The starting design is a nanobody (VHH) that lays its CDR3 along a strand and a neighboring helix of its target, dynein light chain from Neopterygii. Nothing here has been tested in an assay: the structures and all effects on binding are a model's predictions.

Target: MAGTGEGKKEEADYKRLHSFPLIRHTDMPEEMRVETMELCVTACEKFATNNESAAKMIKESMDKKFGSSWHVVIGEGFGFEVTHEVKNLLYMFFGGSLAVCVWKCS

Starting binder: QVQLVETGGGLVQPGGSLRLSCTASGFISDDDLMYWVRQAPGKGLEWLSEILLGSGATSYADSVKGRFTISRDNAKNTLYLQMNSLQPDDTAVYFCAKAEFDEKYGYYSNDYWGQGTQVTVSS

Predicted structure:
């Protein structure tokens, strides 16, 4: 069963490199962190060519689930410095070069 | 615990080449991911390239694909970035980093970073 061929190994490597997020920094509790990360991945996959739509989906879902007001930035090569409510920040890479920053600040 | 040290930066003319090295000490798992990022003056972090330590599979940002090559020497725990056809807008501090894979939830985290090495491309 193991070693089913180069095509499957290559696909698995591709998924590991491109499908799994790299959380750069978060102060979220474990359950919230996982839920937020999964939402970010889902949004970025659904709107792979439209970062504004992905950001809107993330913001709206986070506002509904965790209360307002959430803010989202998605892009490549940006810097940031934000004021945020404690335990309400997640910053991750997804797909290699795409950066997603999500935070709550009323 | 894990320490990363970059070397090989410096001043180079446009069109030139440099090879950056990143030597890792401490425990390195086959599940780990190593990668290069850079930060140009006044800019944010830009991911450049990554390699899975187990399989050796690599990936590159479009901005460097074809010019940069990531590789490693398992025997020396050393990661390399070969940079060719360098241009002034490649000027930045280059960092190597390593991230751990969380099999329970399927993400990378707990990254370790080197101090960075300056690359300056100027005529």
């Amino acid at each position: 069963m193991a070693g089913t061929g180069e095509g499957k190994k290559e696909e698995a490597d591709y998924k590991r490199l491109h499908s799994f997020p790299l959380i750069r920094h978060t102060d979220m509790p474990e359950e919230m962190r996982v839920e937020t990360m999964e939402l970010c991945v889902t949004a970025c996959e659904k709107f792979a060519t439209n970062n504004e739509s992905a950001a809107k989906m993330i913001k709206e879902s986070m506002d509904k689930k965790f209360g307002s007001s959430w803010h989202v930035v998605i892009g490549e090569g940006f810097g940031f410095e934000v004021t945020h409510e404690v335990k309400n920040l997640l910053y991750m890479f997804f797909g290699g070069s795409l950066a997603v920053c999500v935070w709550k600040c009323s | 615990q894990v320490q990363l040290v970059e070397t090989g930066g410096g001043l180079v003319q446009p069109g030139g080449s440099l090879r950056l090295s990143c030597t890792a000490s401490g425990f390195i798992s086959d599940d780990d991911l190593m990668y290069w990022v850079r930060q140009a003056p006044g800019k944010g972090l830009e991911w450049l390239s990554e390699i899975l330590l187990g399989s050796g599979a690599t990936s590159y940002a479009d901005s460097v694909k074809g010019r940069f090559t990531i590789s490693r020497d398992n025997a020396k725990n050393t990661l390399y970035l070969q940079m060719n056809s360098l241009q002034p807008d490649d000027t930045a501090v280059y960092f190597c980093a390593k991230a751990e894979f969380d099999e329970k939830y399927g993400y990378y985290s707990n990254d370790y970073w080197g101090q960075g090495t300056q690359v300056t491309v100027s005529s």

Numbering runs sequentially along each chain, not by an antibody scheme, and residues belong to the binder unless marked as the target's. In CDR3, Y108 makes backbone hydrogen bonds with target P21 and I23, and Y107 rests against target P21, I23 and M37. F101 meets target R16 and F20, Y105 covers target E30 and V34, and D111 forms a salt bridge with target R24. Y35 in CDR1 touches target L22, CDR2 lies over target D13, R16 and L17, and framework residues G44, W47 and W113 complete the interface. This design is the first baseline, and any candidate that outperforms the baseline replaces it.

What does S55G/S59D do in CDR2? Predicted binding is essentially unchanged, so the baseline stays. Glycine gives up the hydrogen bond from S55 to target D13, while D59 gains one to target H18, which serine only grazed. The two changes may offset each other.

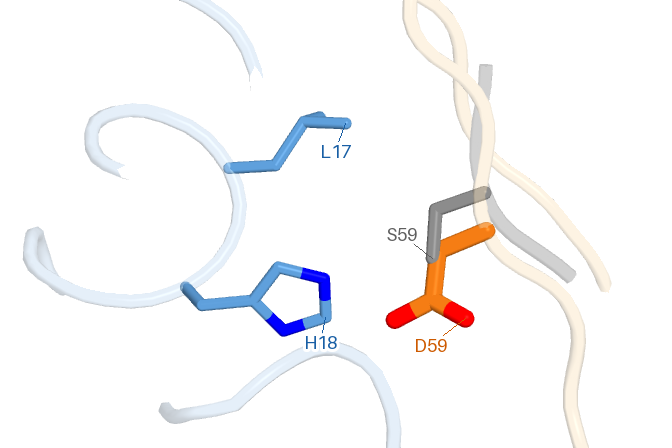
S59D beside target L17 and H18, with the old side chain gray, the new one orange and target residues blue. The close-ups each come from a single predicted structure, whose polar contacts are dashed; the text goes by what most predictions agree on, which may be fewer bonds.

How does A57S/G106K fare? It is predicted to improve binding and becomes the baseline. K106 lies against target F20, which glycine hardly reached, while residues 52, 55 and 57 let go of target D13. Lysine's long aliphatic stem may suit the aromatic ring, though neither mutation is tested alone.

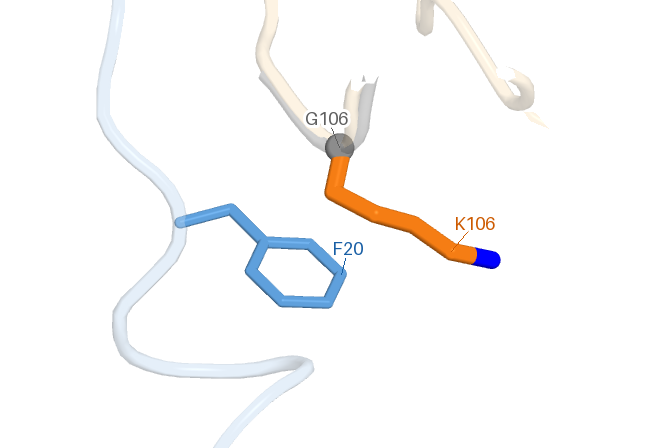
G106K next to target F20.

What comes of two new phenylalanines, Y105F/N110F? The result is a predicted loss. F105 covers target E30 and V34 as tyrosine did, and residue 110 still only brushes target I23, so the contacts offer no explanation.

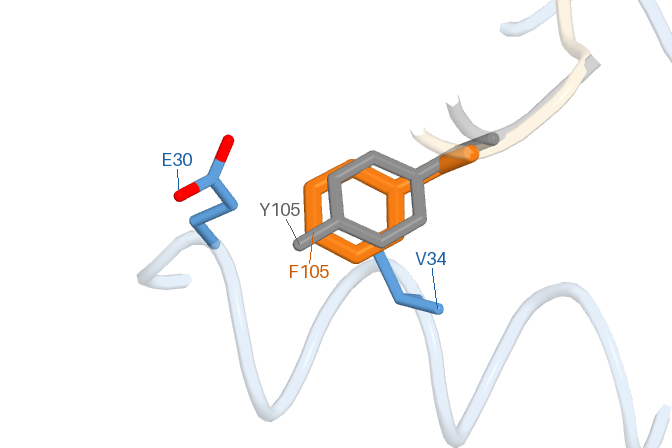
Y105F with target E30 and V34.

Where does E50Q/Y107I/S109V leave the design? It is expected to reduce affinity sharply, and the binder can no longer be placed reliably. Of the three original residues, only Y107 had substantial contacts, with target P21, I23 and M37. Losing its broad ring is a plausible cause.

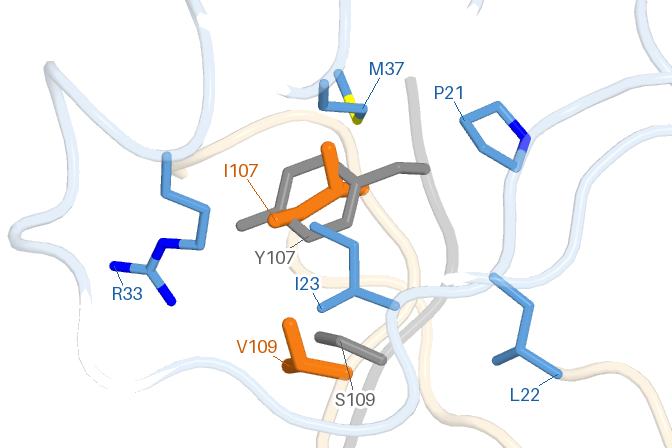
Y107I/S109V laid onto the baseline pose, near target P21, L22, I23 and M37.

How does T58E/Y108E/D111T compare? It underperforms in silico. E108 bonds to the backbone of target I23 but lacks tyrosine's backbone pairing with the strand. T111 trades the salt bridge for contact with target L22 and I23, and E58 finds no steady partner. The binder shifts, breaking the bond between G44 and target G77. A carboxylate may be poorly suited to target F20 and P21, the nonpolar neighbors of E108.

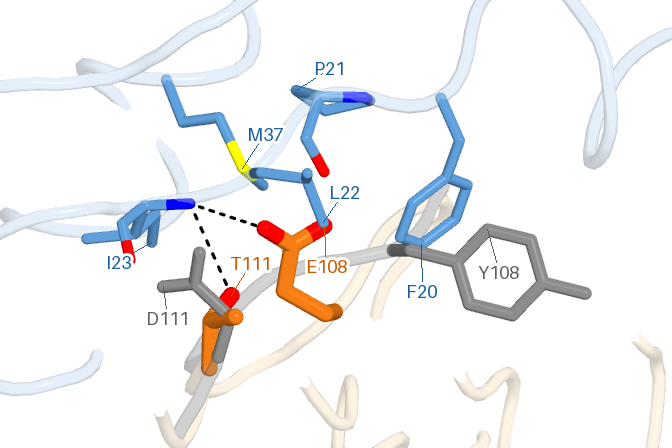
Y108E/D111T near target F20, P21, L22 and I23, with the old binder laid onto the new pose.

And Y108M/D111E, at two of the same positions? This pair is predicted to impair binding. The backbone pairing and salt bridge both survive, but methionine loses tyrosine's contact with target F20, and the shifted pose separates Y35 from target L22. Preserving those polar links is apparently not enough.

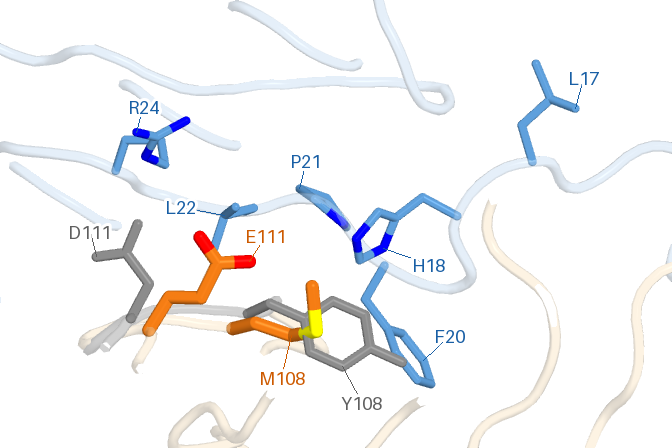
Y108M/D111E among target F20, P21, L22 and R24.

What follows from Y35F/D111Q? A large predicted loss follows. Without its hydroxyl, residue 35 no longer holds target L22. Q111 takes up contact there and bonds to the backbone of target I23, but forfeits the salt bridge to target R24. Either mutation could be responsible.

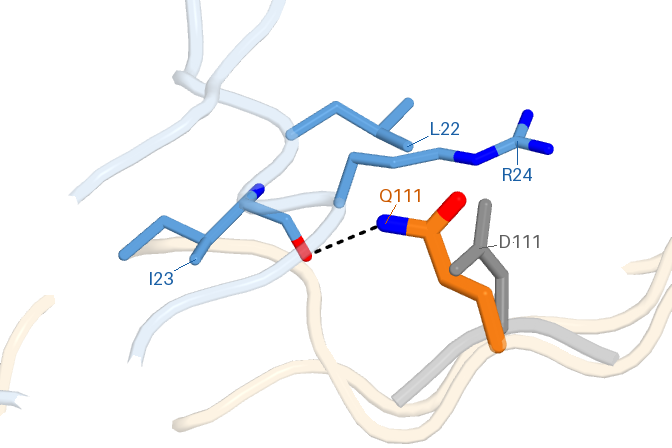
D111Q by target L22, I23 and R24, with the old binder laid onto the new pose.

How does CDR3 respond to K106P/S109G? The candidate underperforms badly in silico. Residue 106 moves from target F20 to target A12, F101 also leaves that ring, and D31 reaches target K9 as the binder shifts. Proline restricts a backbone and glycine loosens it, so together they may reshape the loop.

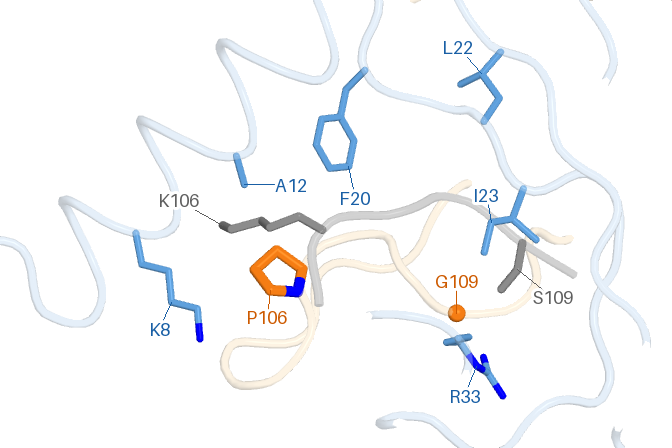
K106P/S109G with target A12, F20, I23 and R33.

What is the effect of Y107V/S109P? It is predicted to impair binding severely, and no dependable pose emerges. Valine probably cannot span target P21, I23 and M37 as tyrosine did, and proline may distort the backbone beside Y108.

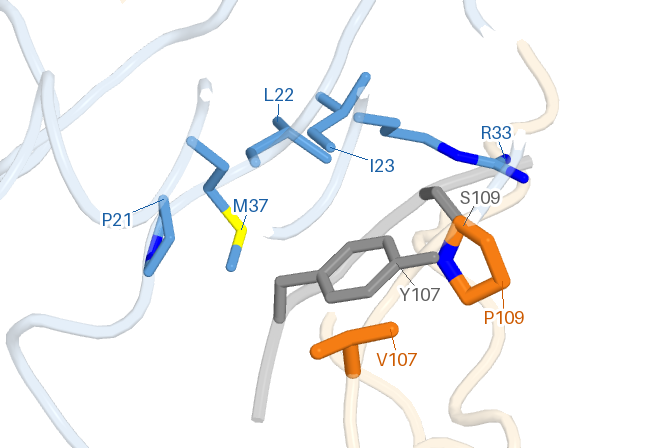
Y107V/S109P laid onto the baseline pose, near target P21, I23, R33 and M37.

Does Y105W/S109E change the picture? It is expected to reduce affinity greatly. W105 keeps tyrosine's contacts and adds a hydrogen bond to target E30, while E109, like serine, only skims target L22 and I23. These contacts do not explain the drop, although a charge near nonpolar residues could be costly.

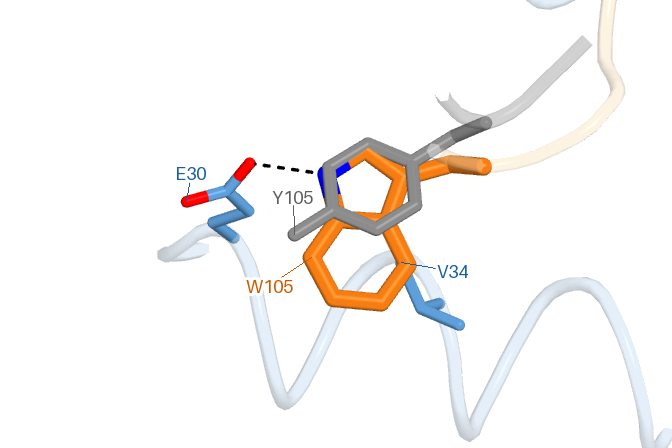
Y105W against target E30 and V34.

What happens with T58L/Y108V? The predicted loss is large. V108 retains the backbone pairing and contact with target L22 but no longer reaches target F20, and residue 58 still has no stable contact. The pose shifts, taking Y105 off target E30. The shorter, branched side chain at 108 may seat the loop less well.

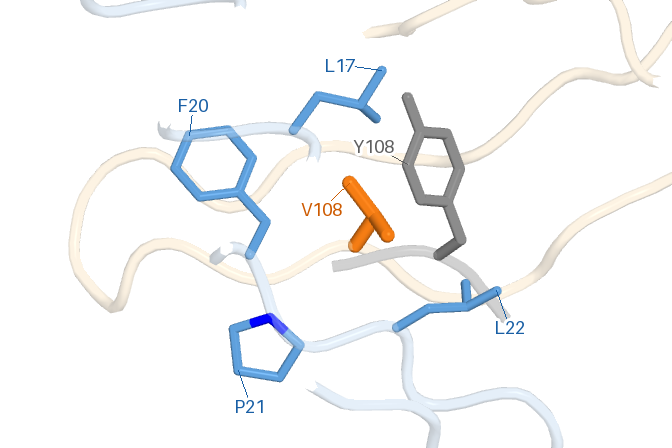
Y108V beside target F20, P21 and L22.

How does the conservative pair L52I/F101Y perform? It underperforms in silico. I52 adds target D13 and R16 to its contact with target L17, and Y101 touches target R16 as well as F20. Meanwhile, G44 loses its backbone bond to target G77. Wider contact need not mean a better modelled fit.

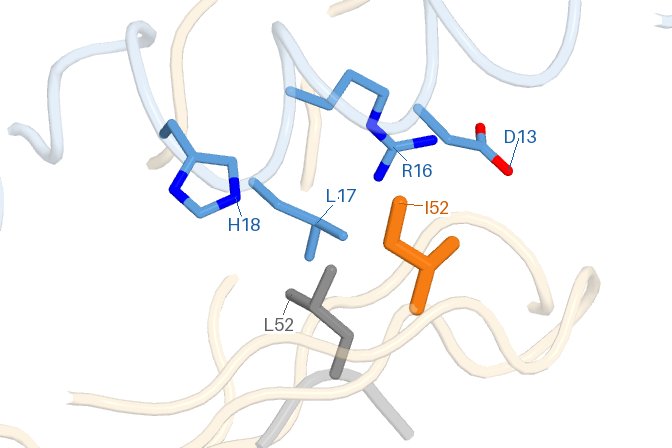
L52I with target D13, R16 and L17.

What if the pairing is F101Y/Y107E? Predicted binding falls steeply, and the model cannot settle on a placement. Glutamate would bring a charge to the nonpolar patch of target P21, I23 and M37. The previous candidate kept a pose with F101Y, which makes Y107E the likelier cause.

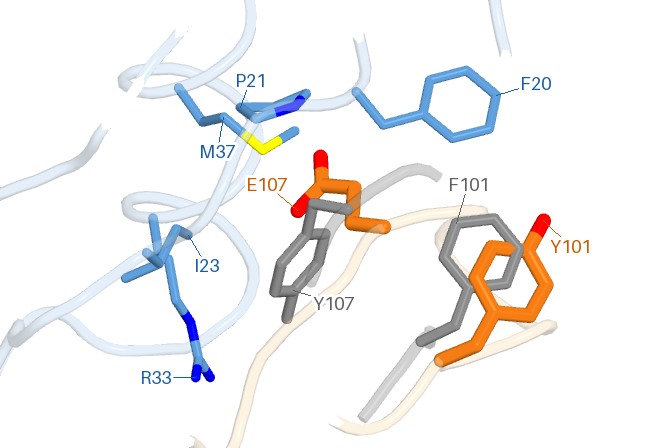
F101Y/Y107E laid onto the baseline pose, near target F20, P21, I23 and M37.

What do the two amides of Y35Q/S57N bring? They bring a predicted loss. Q35 keeps little of tyrosine's contact with target L22, and N57 only grazes target L17. G44 and W47 also lose their hold on target G77, G96 and S97, suggesting that the ring at 35 helps seat the framework.

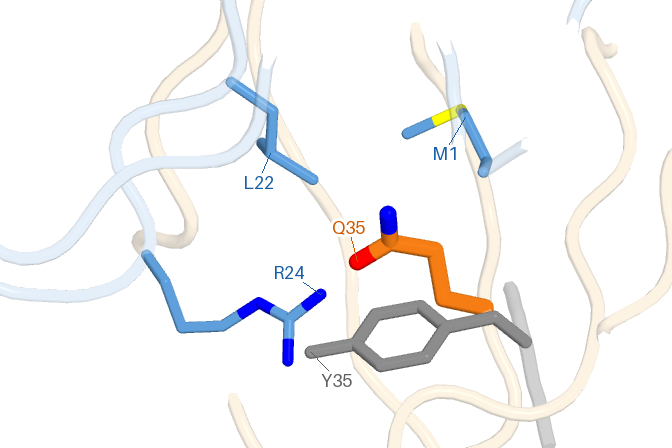
Y35Q near target L22 and R24.

How does Y35D/L52F/T58Q turn out? It is expected to reduce affinity. D35 leaves target L22 for a salt bridge with target R24, F52 moves from target L17 to target D13 and R16, and Q58 stays unengaged. The shifted binder gains salt bridges through D31 and E50 but loses framework contacts with target G77, G96 and S97. The new charge pairs seem not to repay the lost packing.

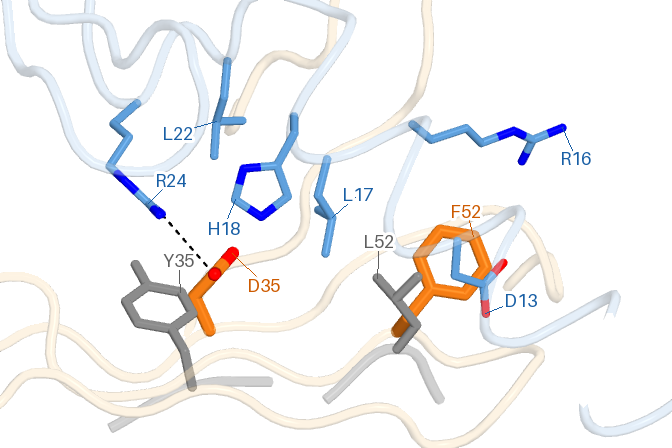
Y35D/L52F among target D13, R16, L17, L22 and R24.

What about the larger side chains of Y107W/D111E? They are predicted to impair binding greatly. Tryptophan keeps tyrosine's partners and adds target R33 and V34, while E111 preserves the salt bridge. The binder moves, however, and G44 parts from target G77. The bulkier ring may force this, but the other candidate carrying D111E also shifts and loses that bond.

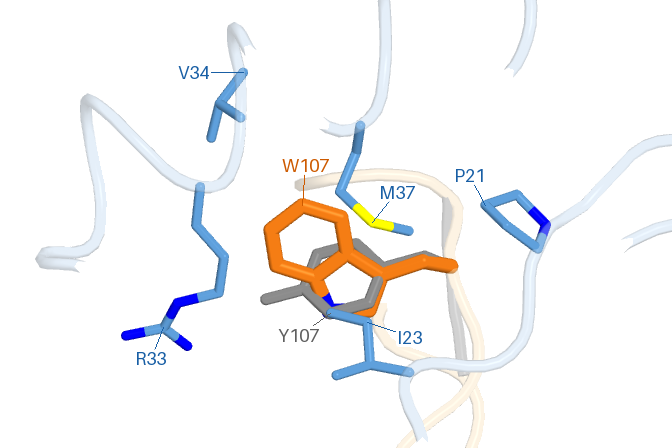
Y107W with target P21, I23, R33, V34 and M37.

Where does Y105F/Y108P/D111V lead? It yields a predicted gain, and all three mutations enter the baseline. P108 gives up the backbone pairing but stays against target F20, V111 exchanges the salt bridge for nonpolar contact with target L22 and I23, and F105 adds target E31. In the new pose, V37 and L45 meet target F93, and Y107 lies against target F20, P21, M37, E38 and V41. Hydrophobic packing appears to compensate for the polar links, though no single mutation can be credited.

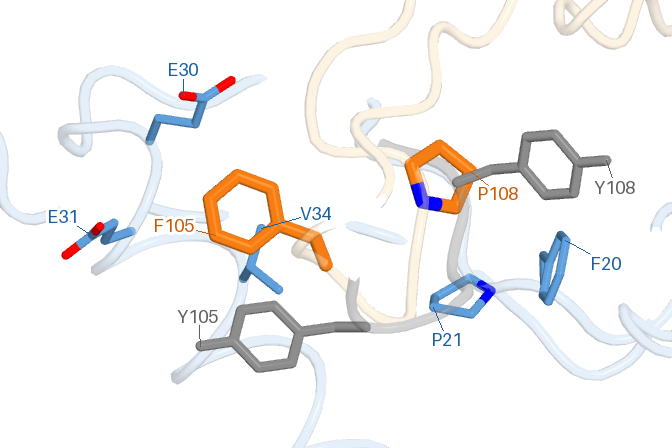
Y105F/Y108P near target F20, E30, E31 and V34, with the old binder laid onto the new pose.

What does F101M/S109L do in this setting? It is expected to enhance affinity and is carried forward as the baseline. M101 touches target F20 as phenylalanine did. L109 loses serine's hydrogen bond to target E30 but still lies against it, keeps a backbone bond to target R33 and adds target V34. Fuller nonpolar coverage of the helix may explain the gain, although methionine could contribute.

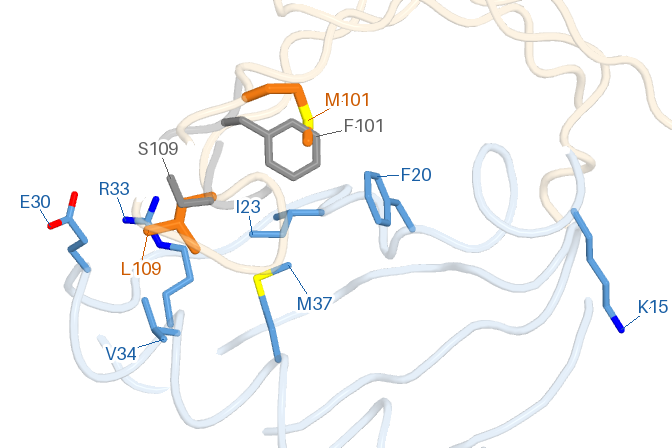
F101M/S109L with target F20, E30, R33 and V34.

How does Y107I/V111D measure up? It underperforms by a wide margin in silico, leaving no trustworthy pose. Isoleucine removes the ring that linked target F20 and P21 to the helix, and aspartate puts a charge where valine met target L22. Aspartate served in the starting pose but may not suit the rearranged loop.

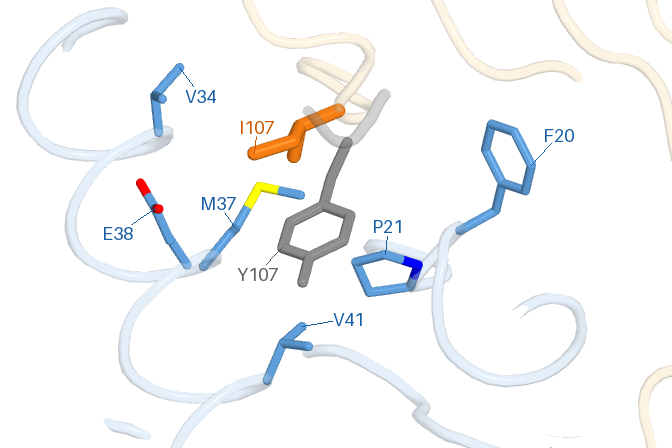
Y107I among target F20, P21, M37, E38 and V41.

The best design overall carries A57S/F101M/Y105F/G106K/Y108P/S109L/D111V. It shows a large predicted gain over the start, and its interface is modelled with confidence.

Final binder: QVQLVETGGGLVQPGGSLRLSCTASGFISDDDLMYWVRQAPGKGLEWLSEILLGSGSTSYADSVKGRFTISRDNAKNTLYLQMNSLQPDDTAVYFCAKAEMDEKFKYPLNVYWGQGTQVTVSS

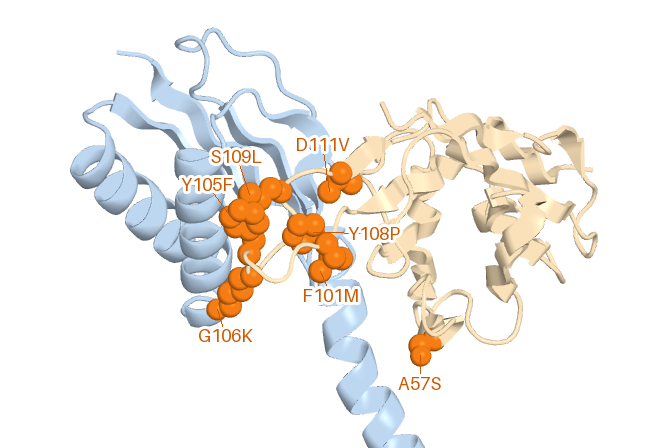
The final complex, with the target pale blue, the binder pale orange and side chains that differ from the start as orange spheres.

For this target, the predictions favor a largely hydrophobic CDR3 built around tyrosine at 107, reaching from target F20 and P21 to the helix at target M37, E38 and V41. They favor methionine at 101 and proline at 108 against target F20, phenylalanine at 105 and leucine at 109 over target E30 and V34, and valine at 111 on target L22. These choices are supported as combinations, since F105 also appears in a predicted loss. Outside CDR3, Y35 on target L22 and L52 on target L17 are worth keeping, along with V37, L45 and W113 around target F93 and W47 on target H18 and G96.

The predictions disfavor replacing Y107 or Y35, putting glutamate, methionine or valine at 108, and putting glycine, proline, valine or glutamate at 109, though each of these is tested only alongside other mutations. Extra salt bridges and bigger rings offer no assured gain, and the starting salt bridge and backbone pairing appear dispensable when well-fitted nonpolar packing takes their place.